User: The target is a bacterial Cys-tRNA(Pro)/Cys-tRNA(Cys) deacylase.

Target sequence: MPPKKTNAARLLDELGIGYELHEAPYDEADLSATAMARSLGVPVEEVFKTLVVRGDKTGVLEVCVPGAAELNLKELAAVSGNKHVEMVPLKEVQPLTGYIRGGCSPLAGKKHYPVFVDESAILHERIYVSAGHRGVQLRLAPDDLLRAVEGTYAAIARY

Starting minibinder: MSEEEEEEELRRAAERLLKYYERKGDVRRAELVRRLIDEGIFDEVDELEELVPPLVSFMRRVRRR

The two are predicted to dock like this:
């Protein structure tokens, strides 16, 4: 049974970008990208989590990194033109993006923010990112994601 | 997946990364990736791991299958 189309998927339709929409079981006790990769039955390196950060010069940024990787804050600061960046507190994510924990998409949020995607995405023909709902993932080419969010590739993940 | 399919997957991934580094003008990283594609070189694994760590991780994952 196909999952319901989300705002993120509708944006991709408007842009003429191909994608697959995948739904998989999730556990509210473990909303990690690693758990989602396991539930989907796909390599965790292909599942990208979206994190919200705040830079001292730019304000809010969104970043996509592999689910098992950590964000390299020092590298993000350097490539984004900030002296310092910090993770946005979880309570602020929904007000800033319109998305809930475990359902944060880089696409079609409440407001457009600059998006950085870890350049390891380039290694994959397709990657998974949240479609904006828990348990629902978009699968698309990394270059297409970059185009849709008008984003930048950068080496921002720590493995 | 056969060994031929694994090597083709690695080649395609490396080619995408090479084009990216060429577009960025990152000559050093582009040269390392090109040598991997053309020669399959492991003599420079330490340098590749330092400058292009996700490619090394990708290689190890693909060959583990």
């Amino acid at each position: 049974m196909p999952p319901k189309k989300t705002n993120a998927a509708r944006l991709l339709d408007e842009l003429g970008i191909g994608y697959e929409l995948h739904e998989a079981p999730y556990d509210e006790a473990d909303l990690s990208a690693t758990a989602m990769a396991r539930s989907l039955g796909v390599p965790v390196e292909e599942v990208f989590k979206t994190l919200v950060v705040r830079g001292d010069k730019t304000g809010v940024l969104e970043v996509c990194v592999p689910g098992a990787a950590e964000l390299n804050l020092k590298e993000l600061a350097a490539v984004s033109g900030n002296k310092h960046v910090e993770m946005v507190p979880l309570k602020e994510v929904q007000p800033l993006t319109g998305y809930i924990r475990g359902g944060c998409s880089p696409l079609a949020g409440k407001k457009h923010y600059p998006v950085f995607v870890d350049e390891s995405a380039i290694l994959h023909e397709r990657i998974y990112v949240s479609a904006g709902h828990r348990g629902v993932q978009l699968r698309l080419a990394p270059d297409d994601l970059l185009r849709a969010v008008e984003g930048t590739y950068a080496a921002i993940a720590r493995y | 997946m056969s060994e031929e399919e694994e090597e083709e997957e690695l080649r395609r991934a490396a080619e995408r990364l090479l084009k990216y580094y060429e577009r960025k003008g990152d000559v050093r990283r582009a040269e390392l990736v090109r040598r991997l594609i053309d020669e399959g070189i492991f003599d420079e694994v330490d340098e590749l791991e330092e400058l292009v760590p996700p490619l090394v991780s990708f290689m190890r994952r693909v060959r583990r299958r």

Model: The structures and binding effects discussed here, however plausible, are computed rather than measured.

User: What does R16D do to the binder?

Model: It is predicted to destabilize the complex severely. In helix 1, R16 hydrogen-bonds to the backbone of target I122 and L123 and lies against target E125. With aspartate, no reliable binding pose emerges. It probably cannot replace those bonds, and it brings negative charge near a glutamate.

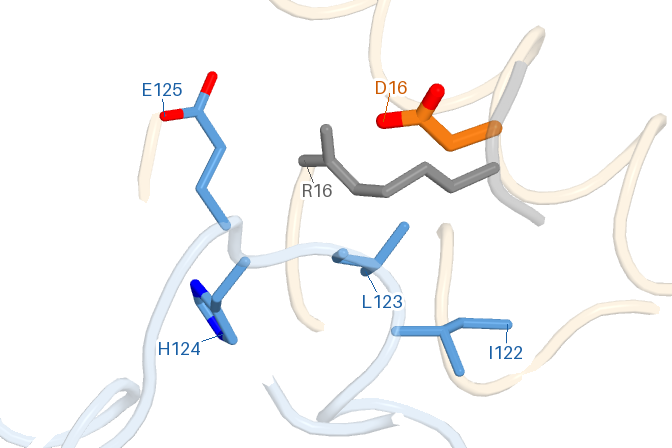
R16D near target I122, L123, H124 and E125, with the old side chain gray, the new one orange and target residues blue. These views use one predicted model apiece and draw its polar contacts as dashes; the discussion ignores those that don't recur across predictions.

User: What about P54S/S57A, in helix 4?

Model: Computed binding goes up, and this variant becomes the baseline. S54 keeps proline's contacts with target S120 and Y159, while A57 meets Y159, which serine did not steadily reach. Binder P53 also settles against Y159, though binder Y20 loses its hydrogen bond to target E119. A snugger fit around Y159 may explain the gain, but neither substitution is tested alone.

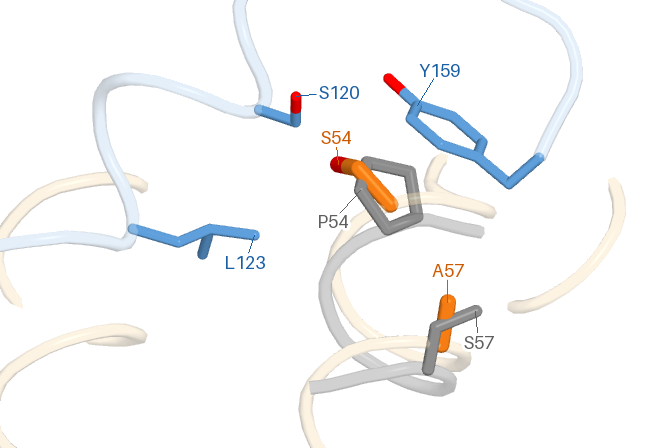
P54S/S57A with target S120, L123 and Y159.

User: And L55E, in the same helix?

Model: Computed binding drops sharply. L55 only grazes target L123, whereas glutamate presses against it in a shifted pose. Binder L17, P53 and S54 lose contact with target I122, Y159 and S120, respectively. A charge beside that exposed leucine is probably costly.

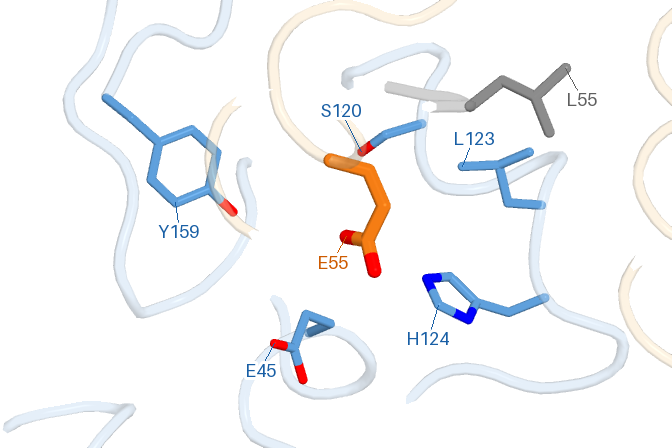
L55E, with the old binder laid onto the new pose, near target E45, S120, L123, H124 and Y159.

User: How does A13L/L17F/R61F fare?

Model: The prediction is strong destabilization, with no dependable pose. In the baseline, helix 1 residues A13 and L17 cover target L123, L17 also touches I122, and R61 in helix 4 pairs with target E45. Extra bulk may crowd L123, but the blame cannot be divided.

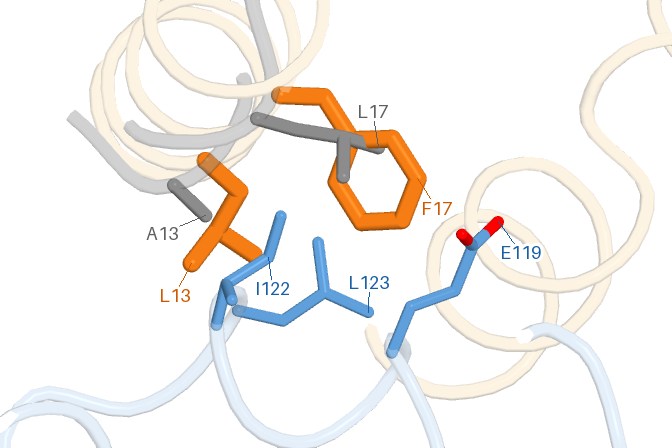
L17F and A13L with target E119, I122 and L123.

User: What happens with R23E/R29K/R61A?

Model: This variant is predicted to stabilize the complex and is carried forward. Binder positions 23 and 29, in helices 1 and 2, make no lasting target contact before or after. A61 still touches target E45 without the salt bridge, and the binder's terminal R65 gains contact with target P43. That bridge seems dispensable, though the source of the gain is unclear.

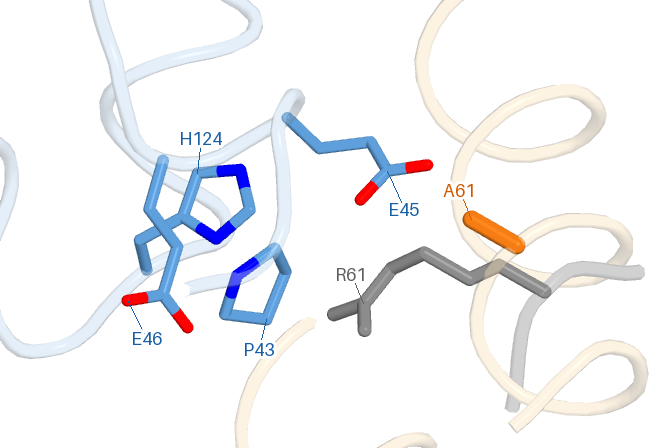
R61A with target P43, E45, E46 and H124.

User: What is the effect of A13I/F58Y/R64S?

Model: Computed binding falls steeply. I13 still contacts target L123, and Y58 in helix 4 still meets L123 and H124. However, S64 gives up a salt bridge to target E45, and binder R12 and R16 lose their contacts with target E125. The branched isoleucine may push helix 1 away, though the other substitutions could also contribute.

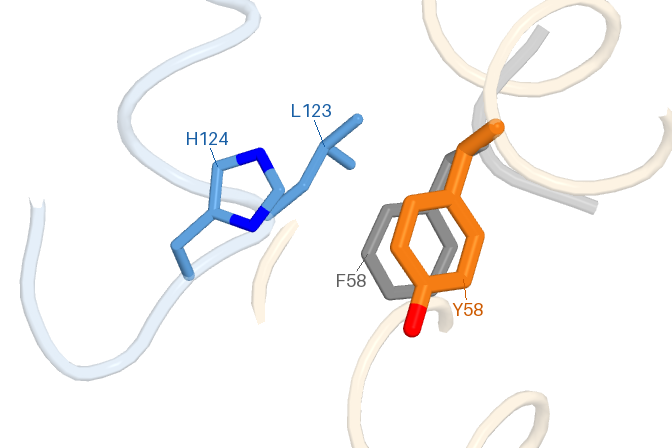
F58Y with target L123 and H124.

User: And L10I on its own?

Model: Computed binding rises, making this the new baseline. Neither side chain at this helix 1 position steadily touches the target, so the contacts do not explain the improvement.

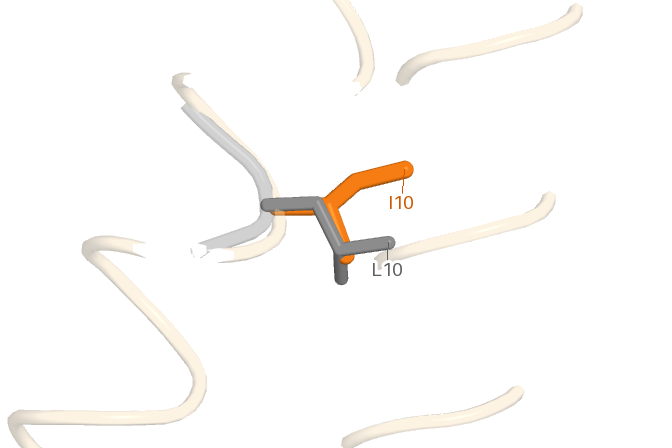
L10I, with no target residue close enough to draw.

User: What about L32V/F58L?

Model: Computed binding is essentially unchanged, and the baseline stays. Binder position 32, in helix 2, is off the interface. L58 keeps target L123 but lets go of H124, and binder A61 loses target E45. A nonpolar side chain against L123 may matter more here than an aromatic ring.

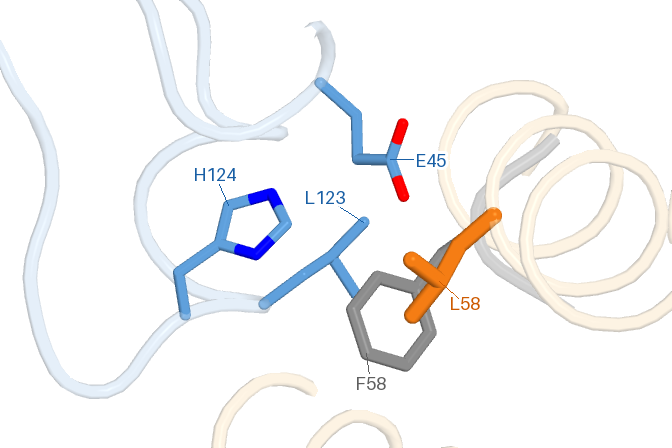
F58L with target E45, L123 and H124.

User: How about A13V/L17V?

Model: The pair is predicted to destabilize the complex greatly. V13 still touches target L123, but the shorter V17 hardly reaches I122 or L123. In helix 4, binder F58 loses target L123 and H124, and A57 loses Y159. Valine, which also suits helices poorly, seems to spoil the fit of both helices.

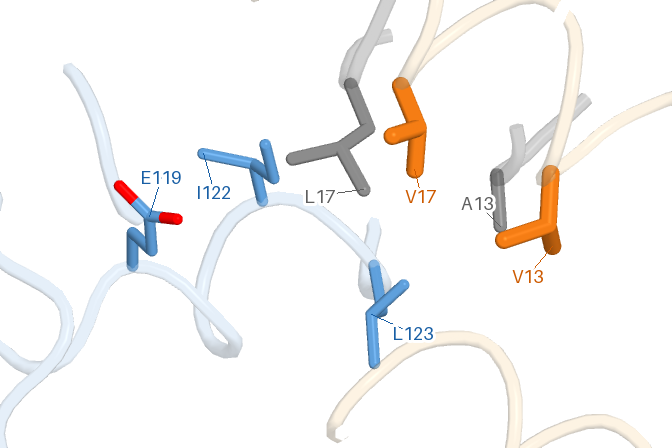
L17V and A13V with target E119, I122 and L123.

User: What does A13G/P53L/F58L do?

Model: Computed binding goes far down. G13 merely brushes target I122 and L123, and L53 in helix 4 loses proline's contact with target Y159. L58 touches target E45, L123 and H124. Since F58L was tolerated earlier, suspicion falls on the other substitutions, including glycine's tendency to loosen a helix.

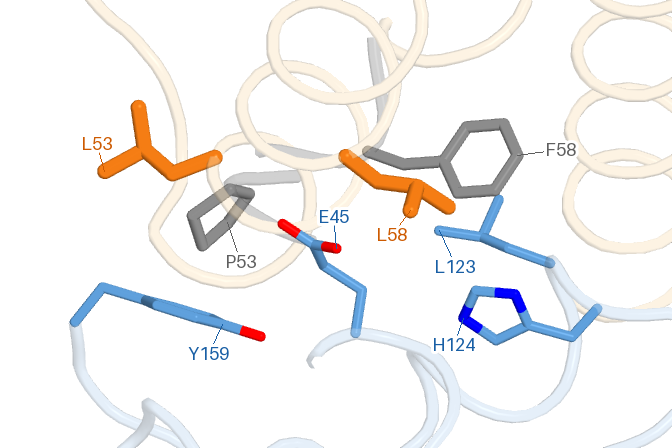
F58L and P53L with target E45, L123, H124 and Y159.

User: And R16K/K24Q/F58N?

Model: This variant is predicted to destabilize the complex. K16 forms a salt bridge with target E125 but lacks arginine's hydrogen bonds to the target backbone. Q24 in helix 1 loses a faint contact with target E119, and polar N58 keeps L123 but not H124. Positive charge alone may be insufficient at 16, though this variant does not isolate it.

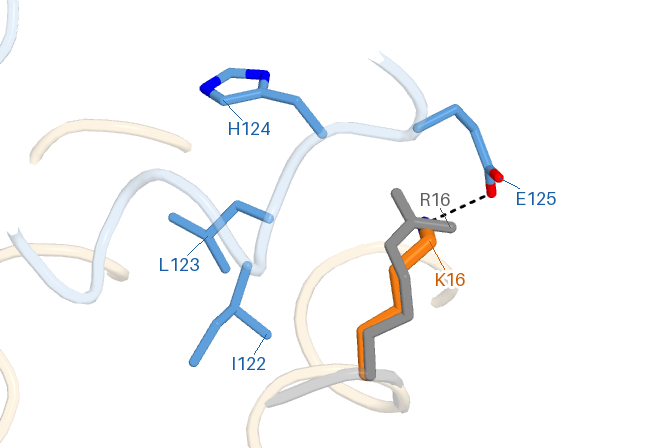
R16K with target I122, L123, H124 and E125.

User: What comes of L17F/Y21L/S54P?

Model: Computed binding goes down. F17 adds target E119 to its contacts with I122 and L123, but L21 in helix 1 loses tyrosine's hydrogen bond and packing with E119. P54 keeps target S120 and Y159, while binder P53 slips off Y159. Either loss could contribute.

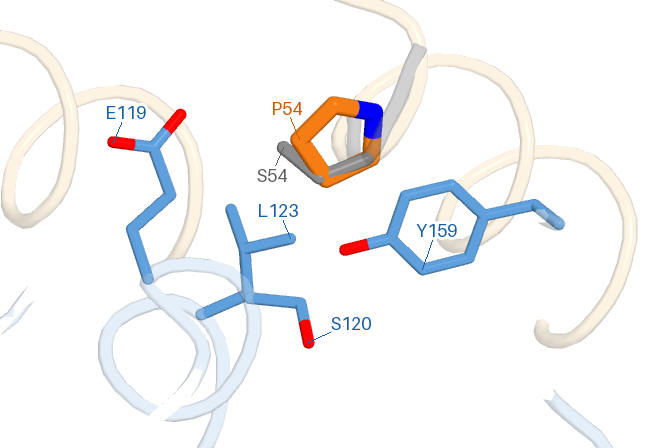
S54P with target E119, S120, L123 and Y159.

User: What about L17M/V56A?

Model: The predicted stability is about the same, so the baseline stands. M17 holds target L123 but not I122, and binder Y20 regains its hydrogen bond to target E119. Position 56 in helix 4 makes no steady target contact. Flexible, nonpolar methionine appears to be an adequate substitute for leucine.

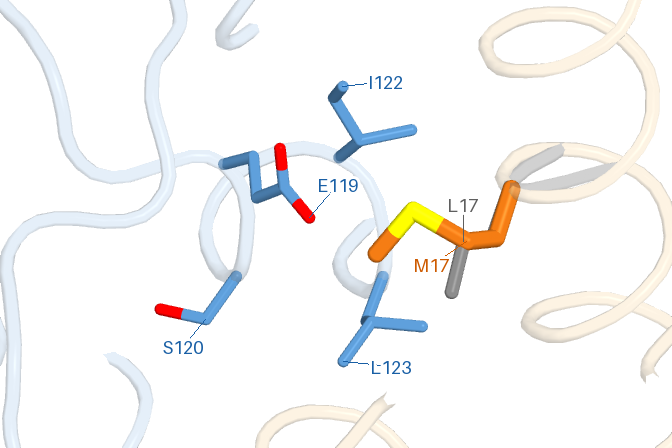
L17M with target E119, S120, I122 and L123.

User: And S54V/F58S?

Model: A large drop in computed binding follows. V54 adds target L123 to its contacts with S120 and Y159, while S58 keeps L123 but loses H124. Binder L17 and P53 come away from target I122 and Y159. Serine probably covers the hydrophobic patch poorly, and valine may crowd it.

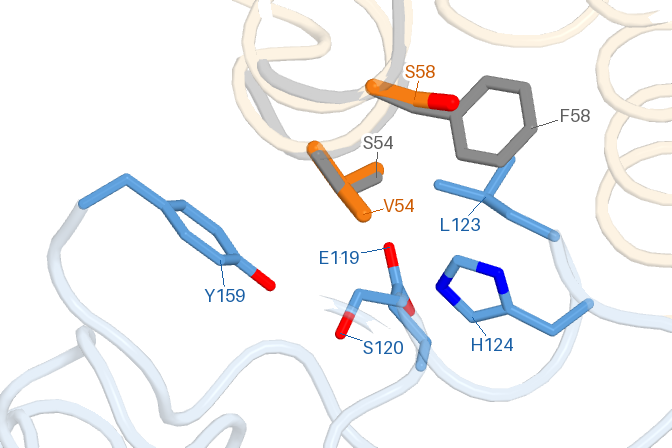
S54V/F58S with target E119, S120, L123, H124 and Y159.

User: How does A13F/L17R/S54I turn out?

Model: It is predicted to destabilize the complex drastically, and no trustworthy pose is found. Larger side chains replace A13 against target L123 and S54 against S120 and Y159, while a charge replaces L17 over I122 and L123. Each is a plausible mismatch.

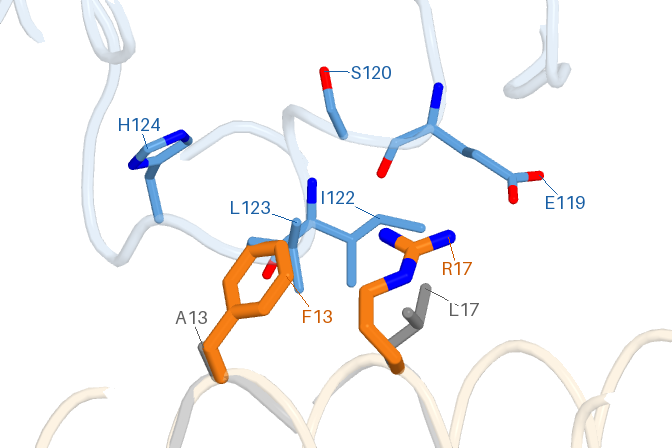
L17R and A13F, with the variant laid onto the earlier design's pose, near target E119, S120, I122, L123 and H124.

User: What does R12S/A61R give?

Model: Computed binding declines. S12 in helix 1 loses a marginal contact with target E125, and binder R16 loses E125 too. R61 restores its salt bridge to target E45, but binder R65 loses both its own bridge to E45 and its contact with P43. The arginines may compete for that site.

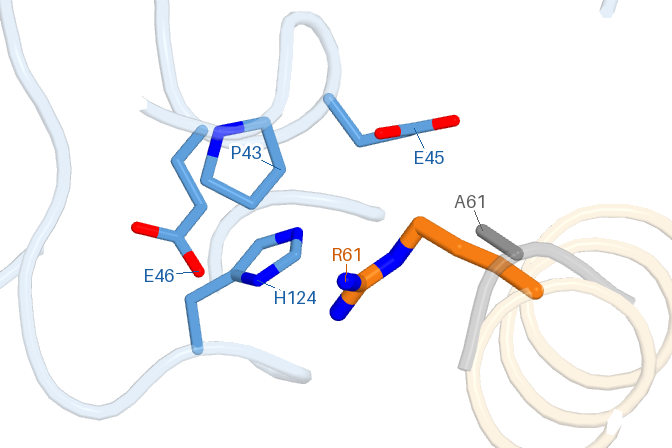
A61R with target P43, E45, E46 and H124.

User: And L17F/S54P/A61R?

Model: The complex is predicted to be much less stable. F17 again reaches target E119, P54 keeps S120 and Y159, and R61 pairs with E45. Yet binder P53 and A57 both lose target Y159, and R65 loses P43. The added contacts apparently do not make up for poorer seating of helix 4.

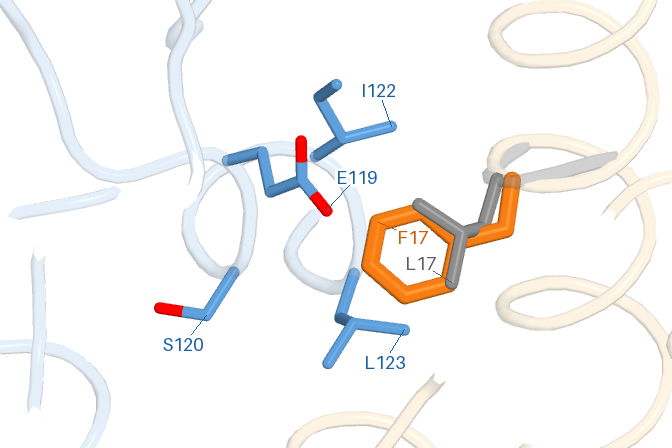
L17F with target E119, S120, I122 and L123.

User: What about L32V alone?

Model: Computed binding holds steady, and the baseline is kept. Neither side chain has a stable target contact. This supports reading F58L as roughly neutral in the earlier pairing.

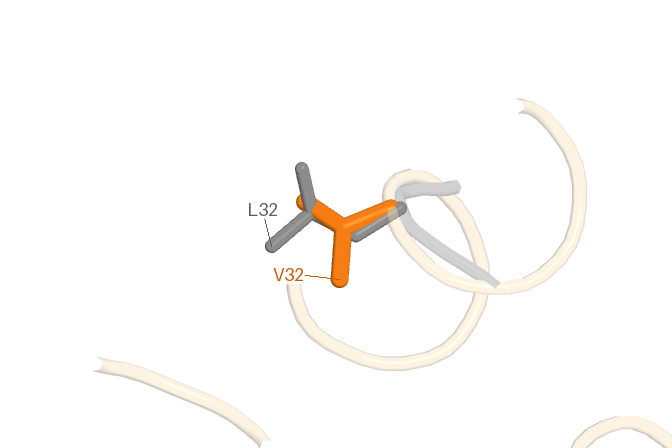
L32V, with no target residue near enough to show.

User: And F58W?

Model: It is predicted to destabilize the complex. Tryptophan touches target L123 and H124 just as phenylalanine does, so the contacts offer no clear explanation. The larger ring may fit less comfortably.

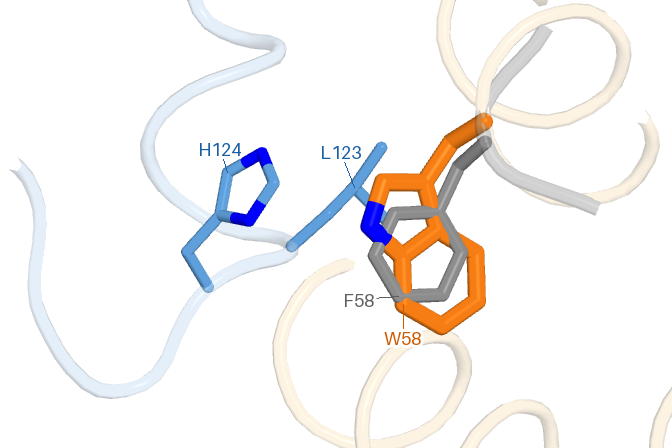
F58W with target L123 and H124.

User: Which design is best overall?

Model: The baseline carrying L10I/R23E/R29K/P54S/S57A/R61A. Its computed binding is far above the starting design's, and its interface is predicted with confidence.

Final sequence: MSEEEEEEEIRRAAERLLKYYEEKGDVRKAELVRRLIDEGIFDEVDELEELVPSLVAFMRAVRRR

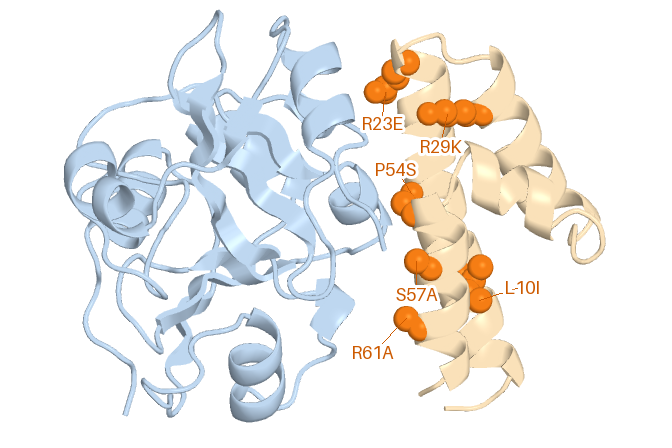
The final complex, with the target pale blue, the binder pale orange and side chains that differ from the start as orange spheres.

User: What does this target want from a binder?

Model: The predictions favor close nonpolar packing around target I122, L123 and H124. On the binder, that means alanine at 13, leucine or methionine at 17, and phenylalanine or leucine at 58. They also favor R16 for hydrogen bonds to the target backbone, with Y20 and Y21 against target E119 and Y20 reaching Y153. Compact P53, S54 and A57 suit target Y159, while A61 and R65 suit the site around target E45 and P43. Binder I10 is favored for reasons the contacts do not reveal.

The predictions disfavor acidic residues at binder positions 16 and 55, and tryptophan at 58. With less certainty, because these substitutions come in combinations, they also disfavor replacing A13, enlarging S54, putting phenylalanine, valine or arginine at 17, or making 58 polar. An extra salt bridge is no guarantee of better computed binding, since several poorer variants gain one while losing packing.